# A minibinder on the strands and loops of a Nocardia lipocalin-like protein

The covered surface of the target, a lipocalin-like protein from Nocardia, was a stretch of β-strands with flanking loops and short helical segments. The 89-residue binder laid its first helix across the strands, reached the far side of the site with its second and third helices, and paired its C-terminal strand with the target's backbone. All structures and outcomes here were computed predictions, with no experimental check.

Target sequence: MGQATEPLSQAQARSLDLAGEWYTVVYGEPAAPAAILQVVRGNRHIDVTFPDDHGRPVLTFDFRQIDDDRMFLTTVTRWEYGADSARSMSDADVVDKLSYREDGTVHRDLRDQRTHERTTTDFAEVDVNGNWEPVPVFGDWASIARRDR

Starting binder sequence: MKKSLKLFMILQAILALTRDSSDEEEVSFRLTDKEFIKKFEELIDDDDDDDDIIKVIEEILEELRKIIPSFKVTVEKVSKKIFSRILYI

Here is the predicted structure of the unmutated complex.
């Protein structure tokens, strides 16, 4: 934050939400957020990112709104960083992406950036009942923003 | 906001804008690629203002267009999504 950009008020954020416009919700300390949500109801999209103490993403959940009442967790991305790194986002040793479909098929794209190895795996008959979330009500994102899934 | 988080928010915005397109998989690969990210991480700073961030967005999109000829995401769309739209709780 290099300049004095004013944060949204609750009323301004609610107005964006009603309009289906993009807004971001930051949980926790602004300098060290616990979670960051990007909400775009007009595009049927919410994502949740959990950063580390250096502001690097560790875990991201991507949700797609399937109908008026339900979100589906379509993508889980994990980053693993080296202990002796310069603590930058480009220091990710591993990027592990899981892409879920409602029918229980899952595609895993695992990249080891130290060795430049990429492994893709397809799974079937995975239980995806835990991938469903209610569409959150404005002001109450706690369920969709939880890290444990 | 730390520069890594600023960069991630830019990259995630770009990816979200490619959702459901044929480019999504290639964009996702590039936006998580170590060597790709390194170029732009050196351009961004913790105290950068909005104009500095717009320049970083331009650089990222220009590189993506070299790799993906069909790529259509614009600076205007990305910057609109990132600036002045944050609710803290």
């Amino acid at each position: 934050m290099g300049q004095a950009t004013e944060p949204l008020s609750q009323a301004q954020a609610r107005s964006l939400d009603l309009a289906g416009e993009w807004y971001t919700v930051v949980y926790g300390e602004p300098a060290a957020p616990a979670a960051i949500l990007q909400v775009v109801r007009g595009n049927r999209h919410i994502d949740v990112t959990f950063p580390d103490d250096h502001g690097r993403p560790v875990l991201t959940f991507d949700f797609r709104q399937i109908d008026d009442d339900r979100m589906f967790l379509t993508t889980v991305t994990r980053w693993e960083y080296g202990a002796d790194s310069a603590r930058s986002m480009s220091d990710a040793d591993v990027v592990d992406k899981l892409s879920y479909r409602e029918d229980g098929t899952v595609h895993r794209d695992l990249r080891d950036q130290r060795t430049h190895e990429r492994t893709t795996t397809d799974f079937a008959e995975v239980d995806v009942n835990g991938n469903w979330e209610p569409v959150p009500v404005f002001g109450d994102w706690a369920s969709i923003a939880r890290r444990d899934r | 906001m730390k520069k890594s988080l600023k960069l991630f928010m830019i990259l995630q915005a770009i990816l979200a804008l490619t959702r459901d397109s044929s480019d999504e998989e290639e964009v996702s690969f590039r936006l998580t690629d170590k060597e790709f990210i390194k170029k732009f991480e050196e351009l961004i700073d913790d105290d950068d203002d909005d104009d500095d961030i717009i320049k970083v967005i331009e650089e990222i999109l220009e590189e993506l267009r070299k790799i993906i000829p069909s790529f259509k995401v614009t600076v205007e769309k990305v910057s609109k999504k990132i600036f002045s739209r944050i609710l803290y709780i």

Each round made one substitution in the working design, the best binder up to that point, and was judged against it.

## The middle of the first helix

Round 1 changed binder leucine 11 to isoleucine. The leucine had rested against target Met89. Predicted engagement of the target persisted essentially unchanged, and the starting design stayed. Ile11 only grazed Met89, which suggested that close packing there was not essential.

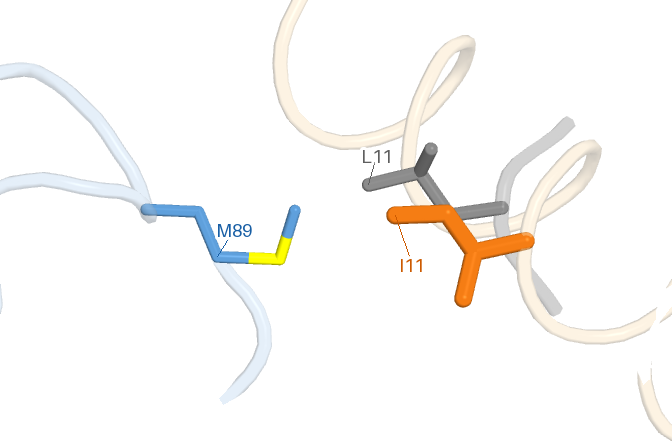
Leucine 11 to isoleucine beside target Met89, with the old side chain in gray, the new one in orange and target residues in blue. These views use one predicted model apiece and draw its polar contacts as dashes; only those that persist from model to model count as bonds in the text.

Round 2 took binder leucine 7 to phenylalanine, at a position with no consistent target contact. The computed effect on binding was neutral, and leucine was retained. The ring reached target Met89 while binder Leu11 lost its hold on that residue, so one hydrophobic contact may simply have replaced another.

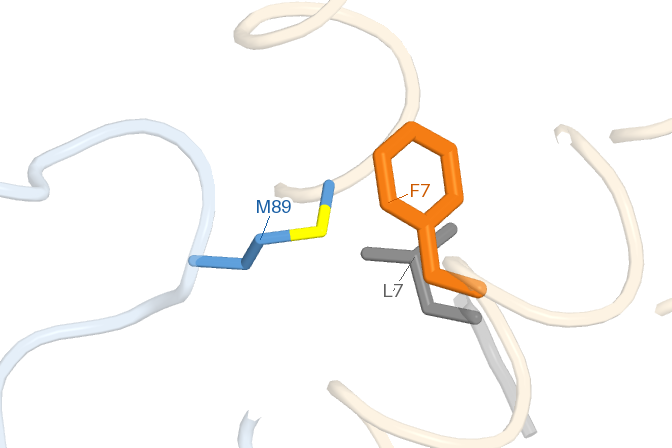
Leucine 7 to phenylalanine, with target Met89.

Round 3 changed binder alanine 16 to glycine, removing a methyl group that lay against target Trp22. Modelled binding was flat relative to the working design, which stood. Gly16 made only glancing contact with target Trp22 and Asn43, so the methyl had apparently contributed little.

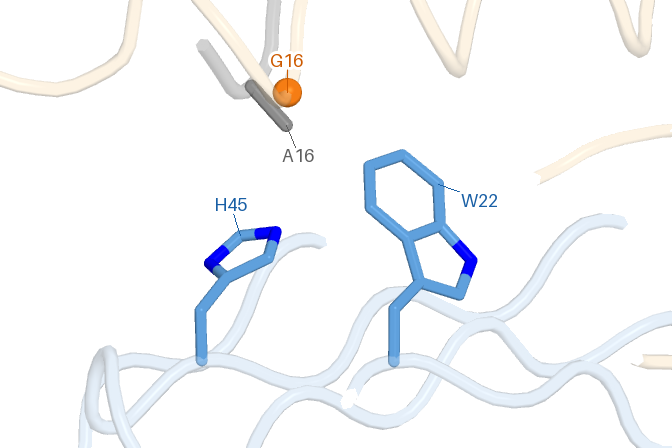
Alanine 16 to glycine, with target Trp22 and His45.

Round 4 replaced the same Trp22 contact, changing binder alanine 16 to asparagine. This variant was predicted to be a better binder and became the working design. Asn16 still lay on Trp22, but also packed against target His45 and hydrogen-bonded to His45 and Asp47. An amide can both donate and accept hydrogen bonds, which probably suited polar partners beyond the reach of alanine or glycine. A backbone hydrogen bond to target Asn43 was a less likely cause, having also appeared in rounds 1 and 2.

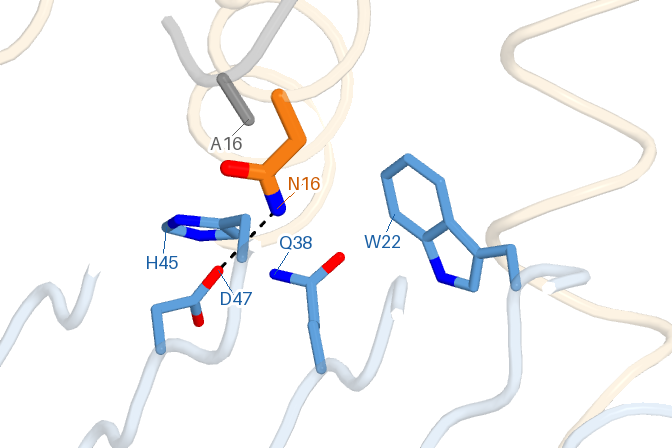
Alanine 16 to asparagine, with target Trp22, Gln38, His45 and Asp47.

## The second helix and the loop before it

Round 5 took binder phenylalanine 29 to tyrosine. In the working design, the ring only brushed target Lys97, Arg111 and Arg118. Following the substitution, the complex showed no real change in predicted binding, and phenylalanine stayed. Tyr29 packed on both arginines, and its backbone hydrogen-bonded to Arg111. Phenylalanine had done the same in the starting design, so the hydroxyl seemed to add little.

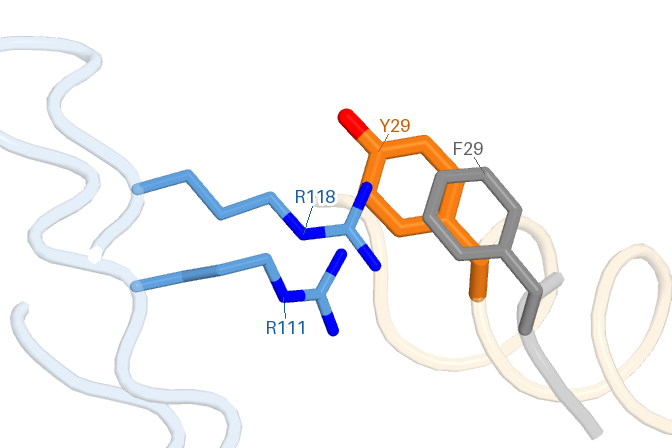
Phenylalanine 29 to tyrosine, with target Arg111 and Arg118.

Round 6 changed binder arginine 19 to leucine. This loop residue had touched target Asn43, hydrogen-bonded to His45 and formed a salt bridge with Asp62, while sitting near the like charge of Arg64. Computed engagement held steady, and the substitution was not adopted. Leu19 simply packed on His45. That packing, with relief of the charge repulsion, may have offset the lost polar bonds.

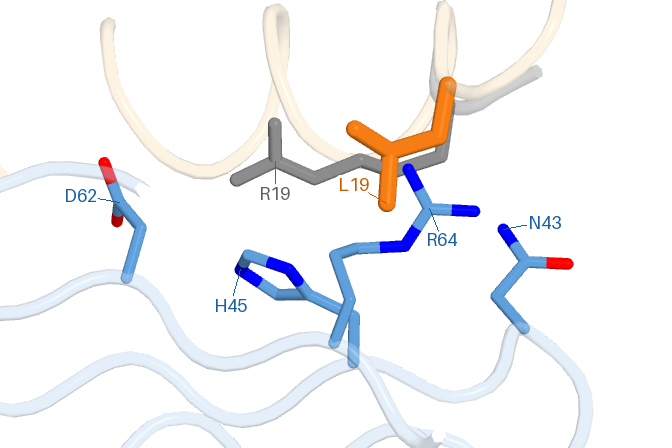
Arginine 19 to leucine, with target Asn43, His45, Asp62 and Arg64.

Round 7 took binder arginine 19 to serine, again replacing the partner of target Asn43, His45 and Asp62. The predicted effect on binding was detrimental, so arginine remained. Ser19 did no more than graze target Arg64. Since leucine had been tolerated, the position seemed to need a side chain large enough to reach His45 more than it needed a charge.

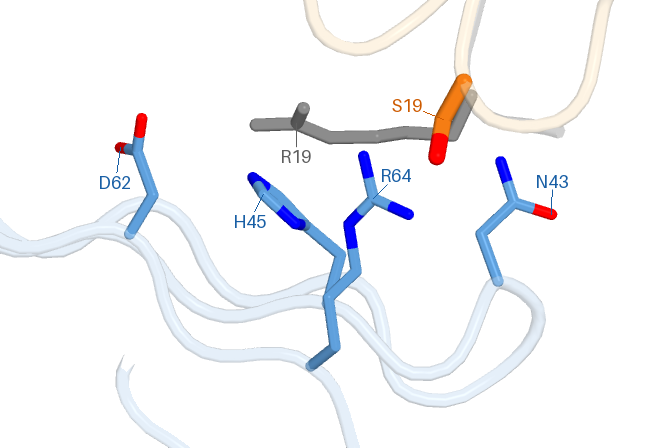
Arginine 19 to serine, with target Asn43, His45, Asp62 and Arg64.

## The first helix and the flank of the site

Round 8 changed binder lysine 6 to asparagine. The lysine had lain against the target's Met1. Modelled binding was down, and the variant was set aside. Asn6 found no lasting partner. Its shorter reach may have been responsible, as may asparagine's weaker preference for helices, with no new target bonds to compensate.

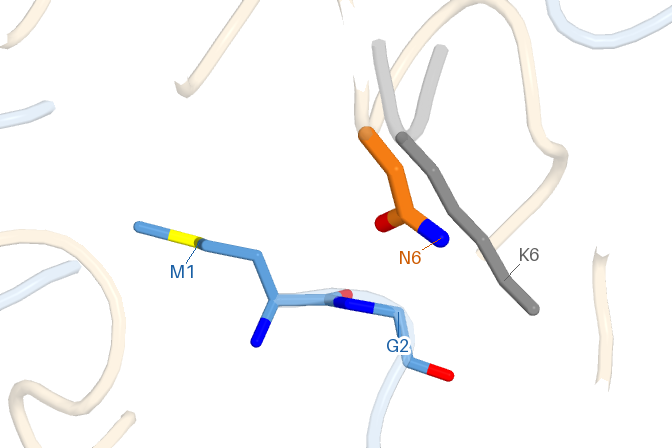
Lysine 6 to asparagine, with target Met1 and Gly2.

Round 9 took binder leucine 5 to tyrosine. The leucine had nestled against target Pro33, Ile36 and Pro51, with a backbone-to-backbone hydrogen bond to Gly55. The variant was predicted to be a far worse binder and was dropped. Tyr5 touched the same residues, but the backbone bond was gone, as was the contact between binder Ser4 and target Arg56. The larger ring probably fitted this hydrophobic patch poorly and nudged the helix out of place.

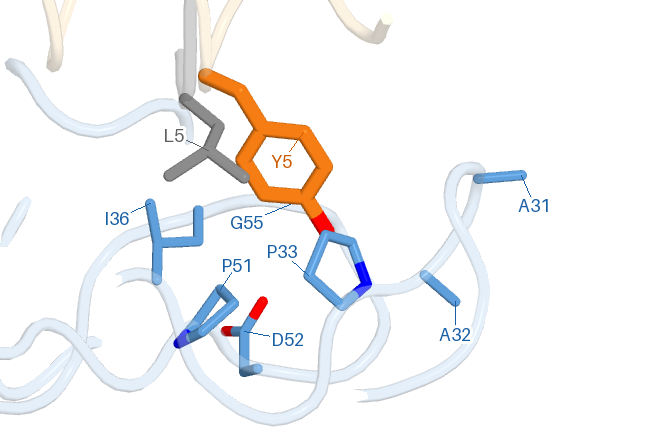
Leucine 5 to tyrosine, with nearby target residues including Pro33, Ile36, Pro51 and Gly55.

Round 10 changed binder isoleucine 82 to alanine, in the fifth helix, where the side chain had no stable target contact. Afterwards the complex showed about the same computed binding, and isoleucine was kept. Ala82 just skimmed target Thr24, consistent with a position peripheral to the interface.

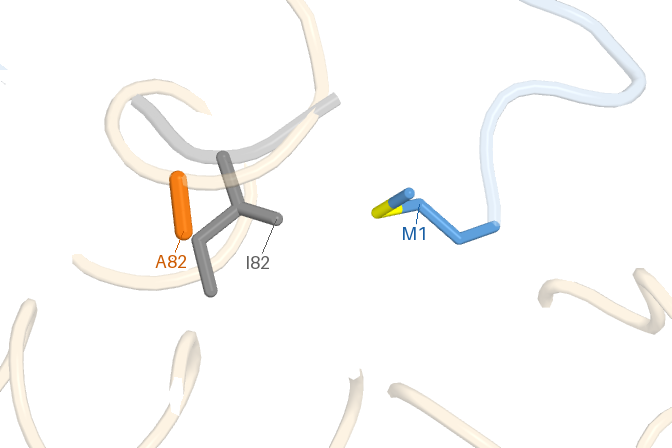
Isoleucine 82 to alanine, with target Met1.

Round 11 took binder alanine 13 to glycine, removing a methyl that packed on target Trp22. Predicted engagement persisted at about the same level, leaving the working design as it was. Gly13 was only loosely in touch with target Trp22 and Gln38. Binder Asn16 also lost contact with Trp22, but binder Ile82 gained it, perhaps making up the difference.

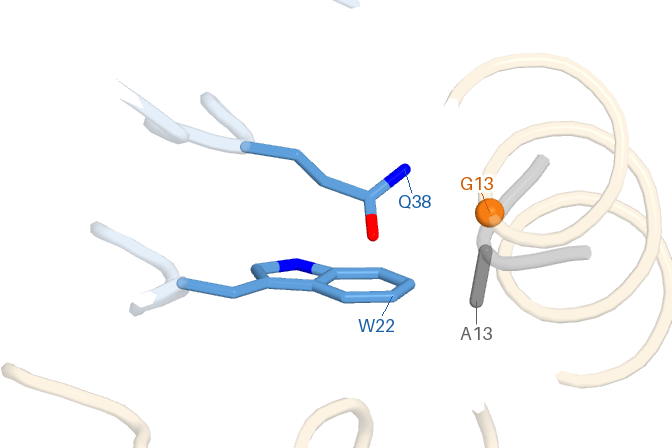
Alanine 13 to glycine, with target Trp22 and Gln38.

## The binder's N-terminal end

Round 12 changed binder serine 4 to asparagine. The serine had rested on target Arg56. The modelled effect on binding was favorable, and Asn4 joined Asn16 in the working design. Asn4 hydrogen-bonded to the backbone of target His54 and Arg87 and packed against Gly55, Arg56 and Met89. Loops often leave backbone groups exposed, and the longer amide appeared able to bridge two such segments. Binder Lys2 also gained contacts with target Asp53 and His54.

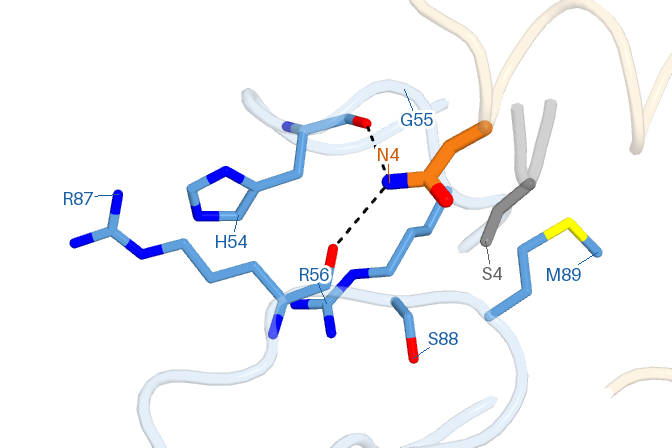
Serine 4 to asparagine, with target His54, Gly55, Arg56, Arg87, Ser88 and Met89.

Round 13 took binder lysine 2 to proline. The lysine had hydrogen-bonded to the backbone of target Asp53 and leaned on His54. Predicted binding was flat, and lysine stayed. Pro2 gave up both contacts and settled against target Ala31, suggesting that they were dispensable or easily replaced.

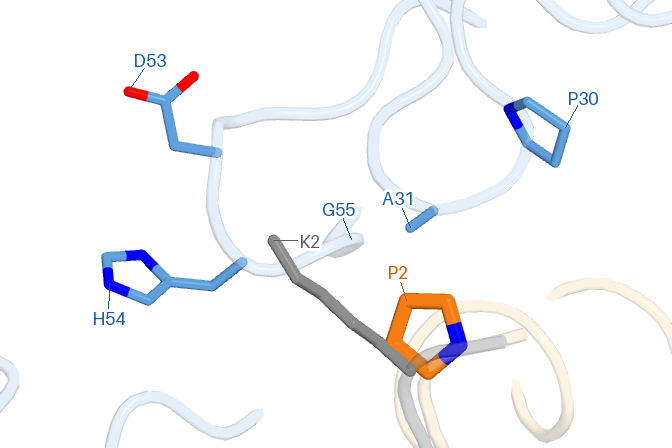
Lysine 2 to proline, with target Pro30, Ala31, Asp53, His54 and Gly55.

## The third helix and the region around target Met89

Round 14 changed binder lysine 34 to arginine. The lysine had packed on target Ser90 and Gln113, its backbone hydrogen-bonding to the latter. The variant was computed to bind about as well as the working design and was not carried forward. Arg34 kept those contacts, adding a salt bridge to target Asp93 and hydrogen bonds to the backbone of Ser90, Asp91 and Ala92. The cost of ordering a flexible side chain and displacing water may have cancelled their benefit.

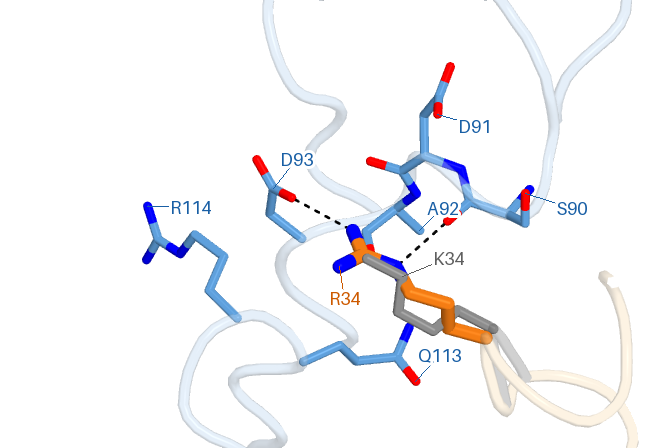
Lysine 34 to arginine, with nearby target residues including Ser90, Asp91, Ala92, Asp93 and Gln113.

Round 15 took binder lysine 38 to leucine. The lysine had lain against target Ser90. Following this substitution, predicted binding was severely impaired, and lysine was retained. Leu38 scarcely reached Ser90, while binder Lys2 and Asn4 lost their contacts with target His54. A hydrophobic side chain may have suited this polar edge badly, though the local contacts did not explain so large a drop.

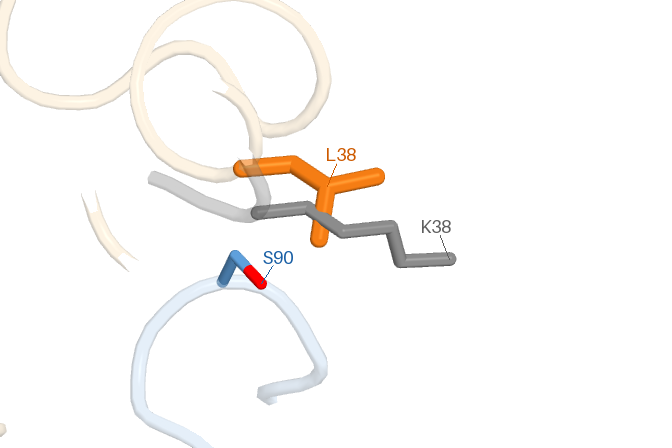
Lysine 38 to leucine, with target Ser90.

Round 16 changed binder leucine 11 to threonine. By then, the leucine only grazed target Met89. Modelled engagement waned sharply, and the variant was discarded. Thr11 made no consistent target contact, and binder Asn4 lost its hydrogen bond to target His54. Isoleucine, also β-branched, had been tolerated in round 1, so lost hydrophobic bulk was a likelier cause than branching, perhaps because it supported the helix's position.

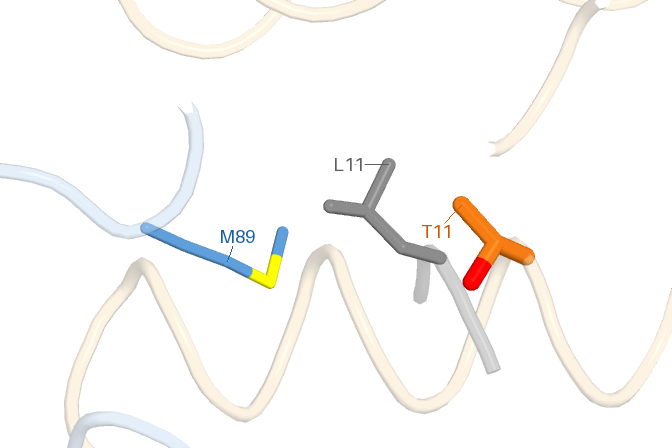
Leucine 11 to threonine, with target Met89.

## The outer edges of the interface

Round 17 took binder glutamate 25 to leucine, replacing a second-helix residue that formed a salt bridge with target Lys97. The computed effect on binding was detrimental, and glutamate stayed. Leu25 had no regular partner, and binder Ala13, Asn16 and Leu17 all came away from target Trp22. The charge pair may therefore have helped seat the binder as a whole.

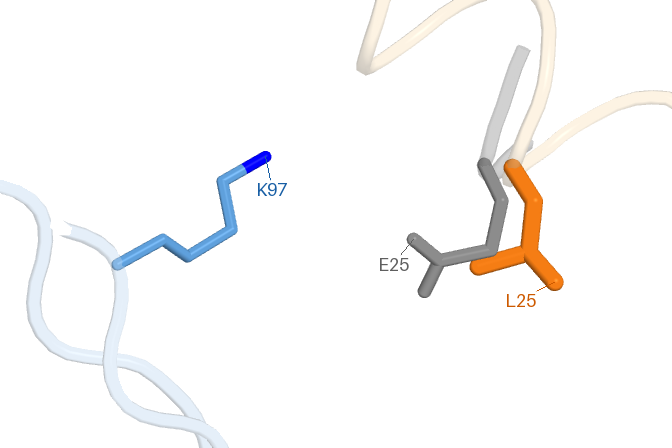
Glutamate 25 to leucine, with target Lys97.

Round 18 changed binder methionine 1 to lysine. The methionine had no persistent target contact in the working design. Predicted binding was down, and methionine was kept. Lys1 took over target His54 from binder Lys2, and binder Asn4 lost its hydrogen bond to the target Arg87 backbone. Since Lys2 had been replaceable, the disturbance of Asn4 seemed the more plausible cause.

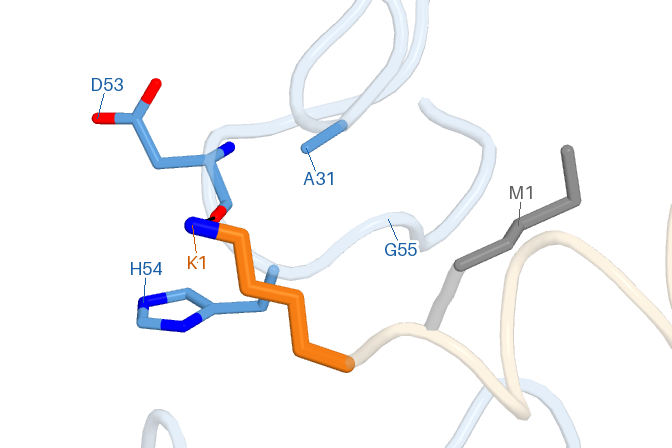
Methionine 1 to lysine, with the old binder laid onto the new pose beside target Ala31, Asp53, His54 and Gly55.

## What the target wanted from a binder

The best design overall came from round 12 and combined alanine 16 to asparagine with serine 4 to asparagine. It was predicted to bind far better than the starting design, with a confidently modelled interface.

Final binder sequence: MKKNLKLFMILQAILNLTRDSSDEEEVSFRLTDKEFIKKFEELIDDDDDDDDIIKVIEEILEELRKIIPSFKVTVEKVSKKIFSRILYI

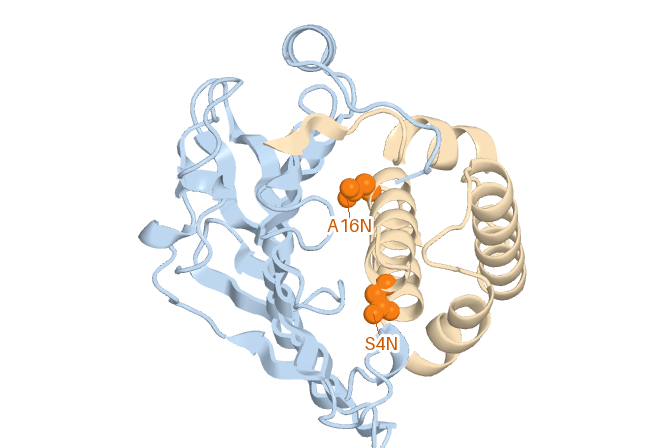
The final complex, with the target in pale blue, the binder in pale orange and the side chains that differ from the start as orange spheres.

The predictions favored compact amides where the first helix faced polar groups. Binder Asn4 bridged the backbone of target His54 and Arg87, and binder Asn16 hydrogen-bonded to target Gln38, His45 and Asp47. Between them, they favored leucine at binder position 5, against target Pro33 and Ile36, and a sizeable aliphatic residue at 11. Farther along, the preferences were for a side chain at 19 large enough to reach target His45, glutamate at 25 opposite target Lys97, and lysine at 38 beside target Ser90.

Other binder contacts went untested: Phe8 on target Thr49, Pro57 and Met89, Glu41 with target Ser88 and Ser90, and the backbone pairing of residues 85 to 89 with target Leu8, Thr24 and Val26.

The predictions argued against tyrosine at binder position 5, small polar residues at 6, 11 or 19, leucine at 25 or 38, and lysine at 1. Extra contacts alone, as with arginine at 34, did not ensure better predicted binding.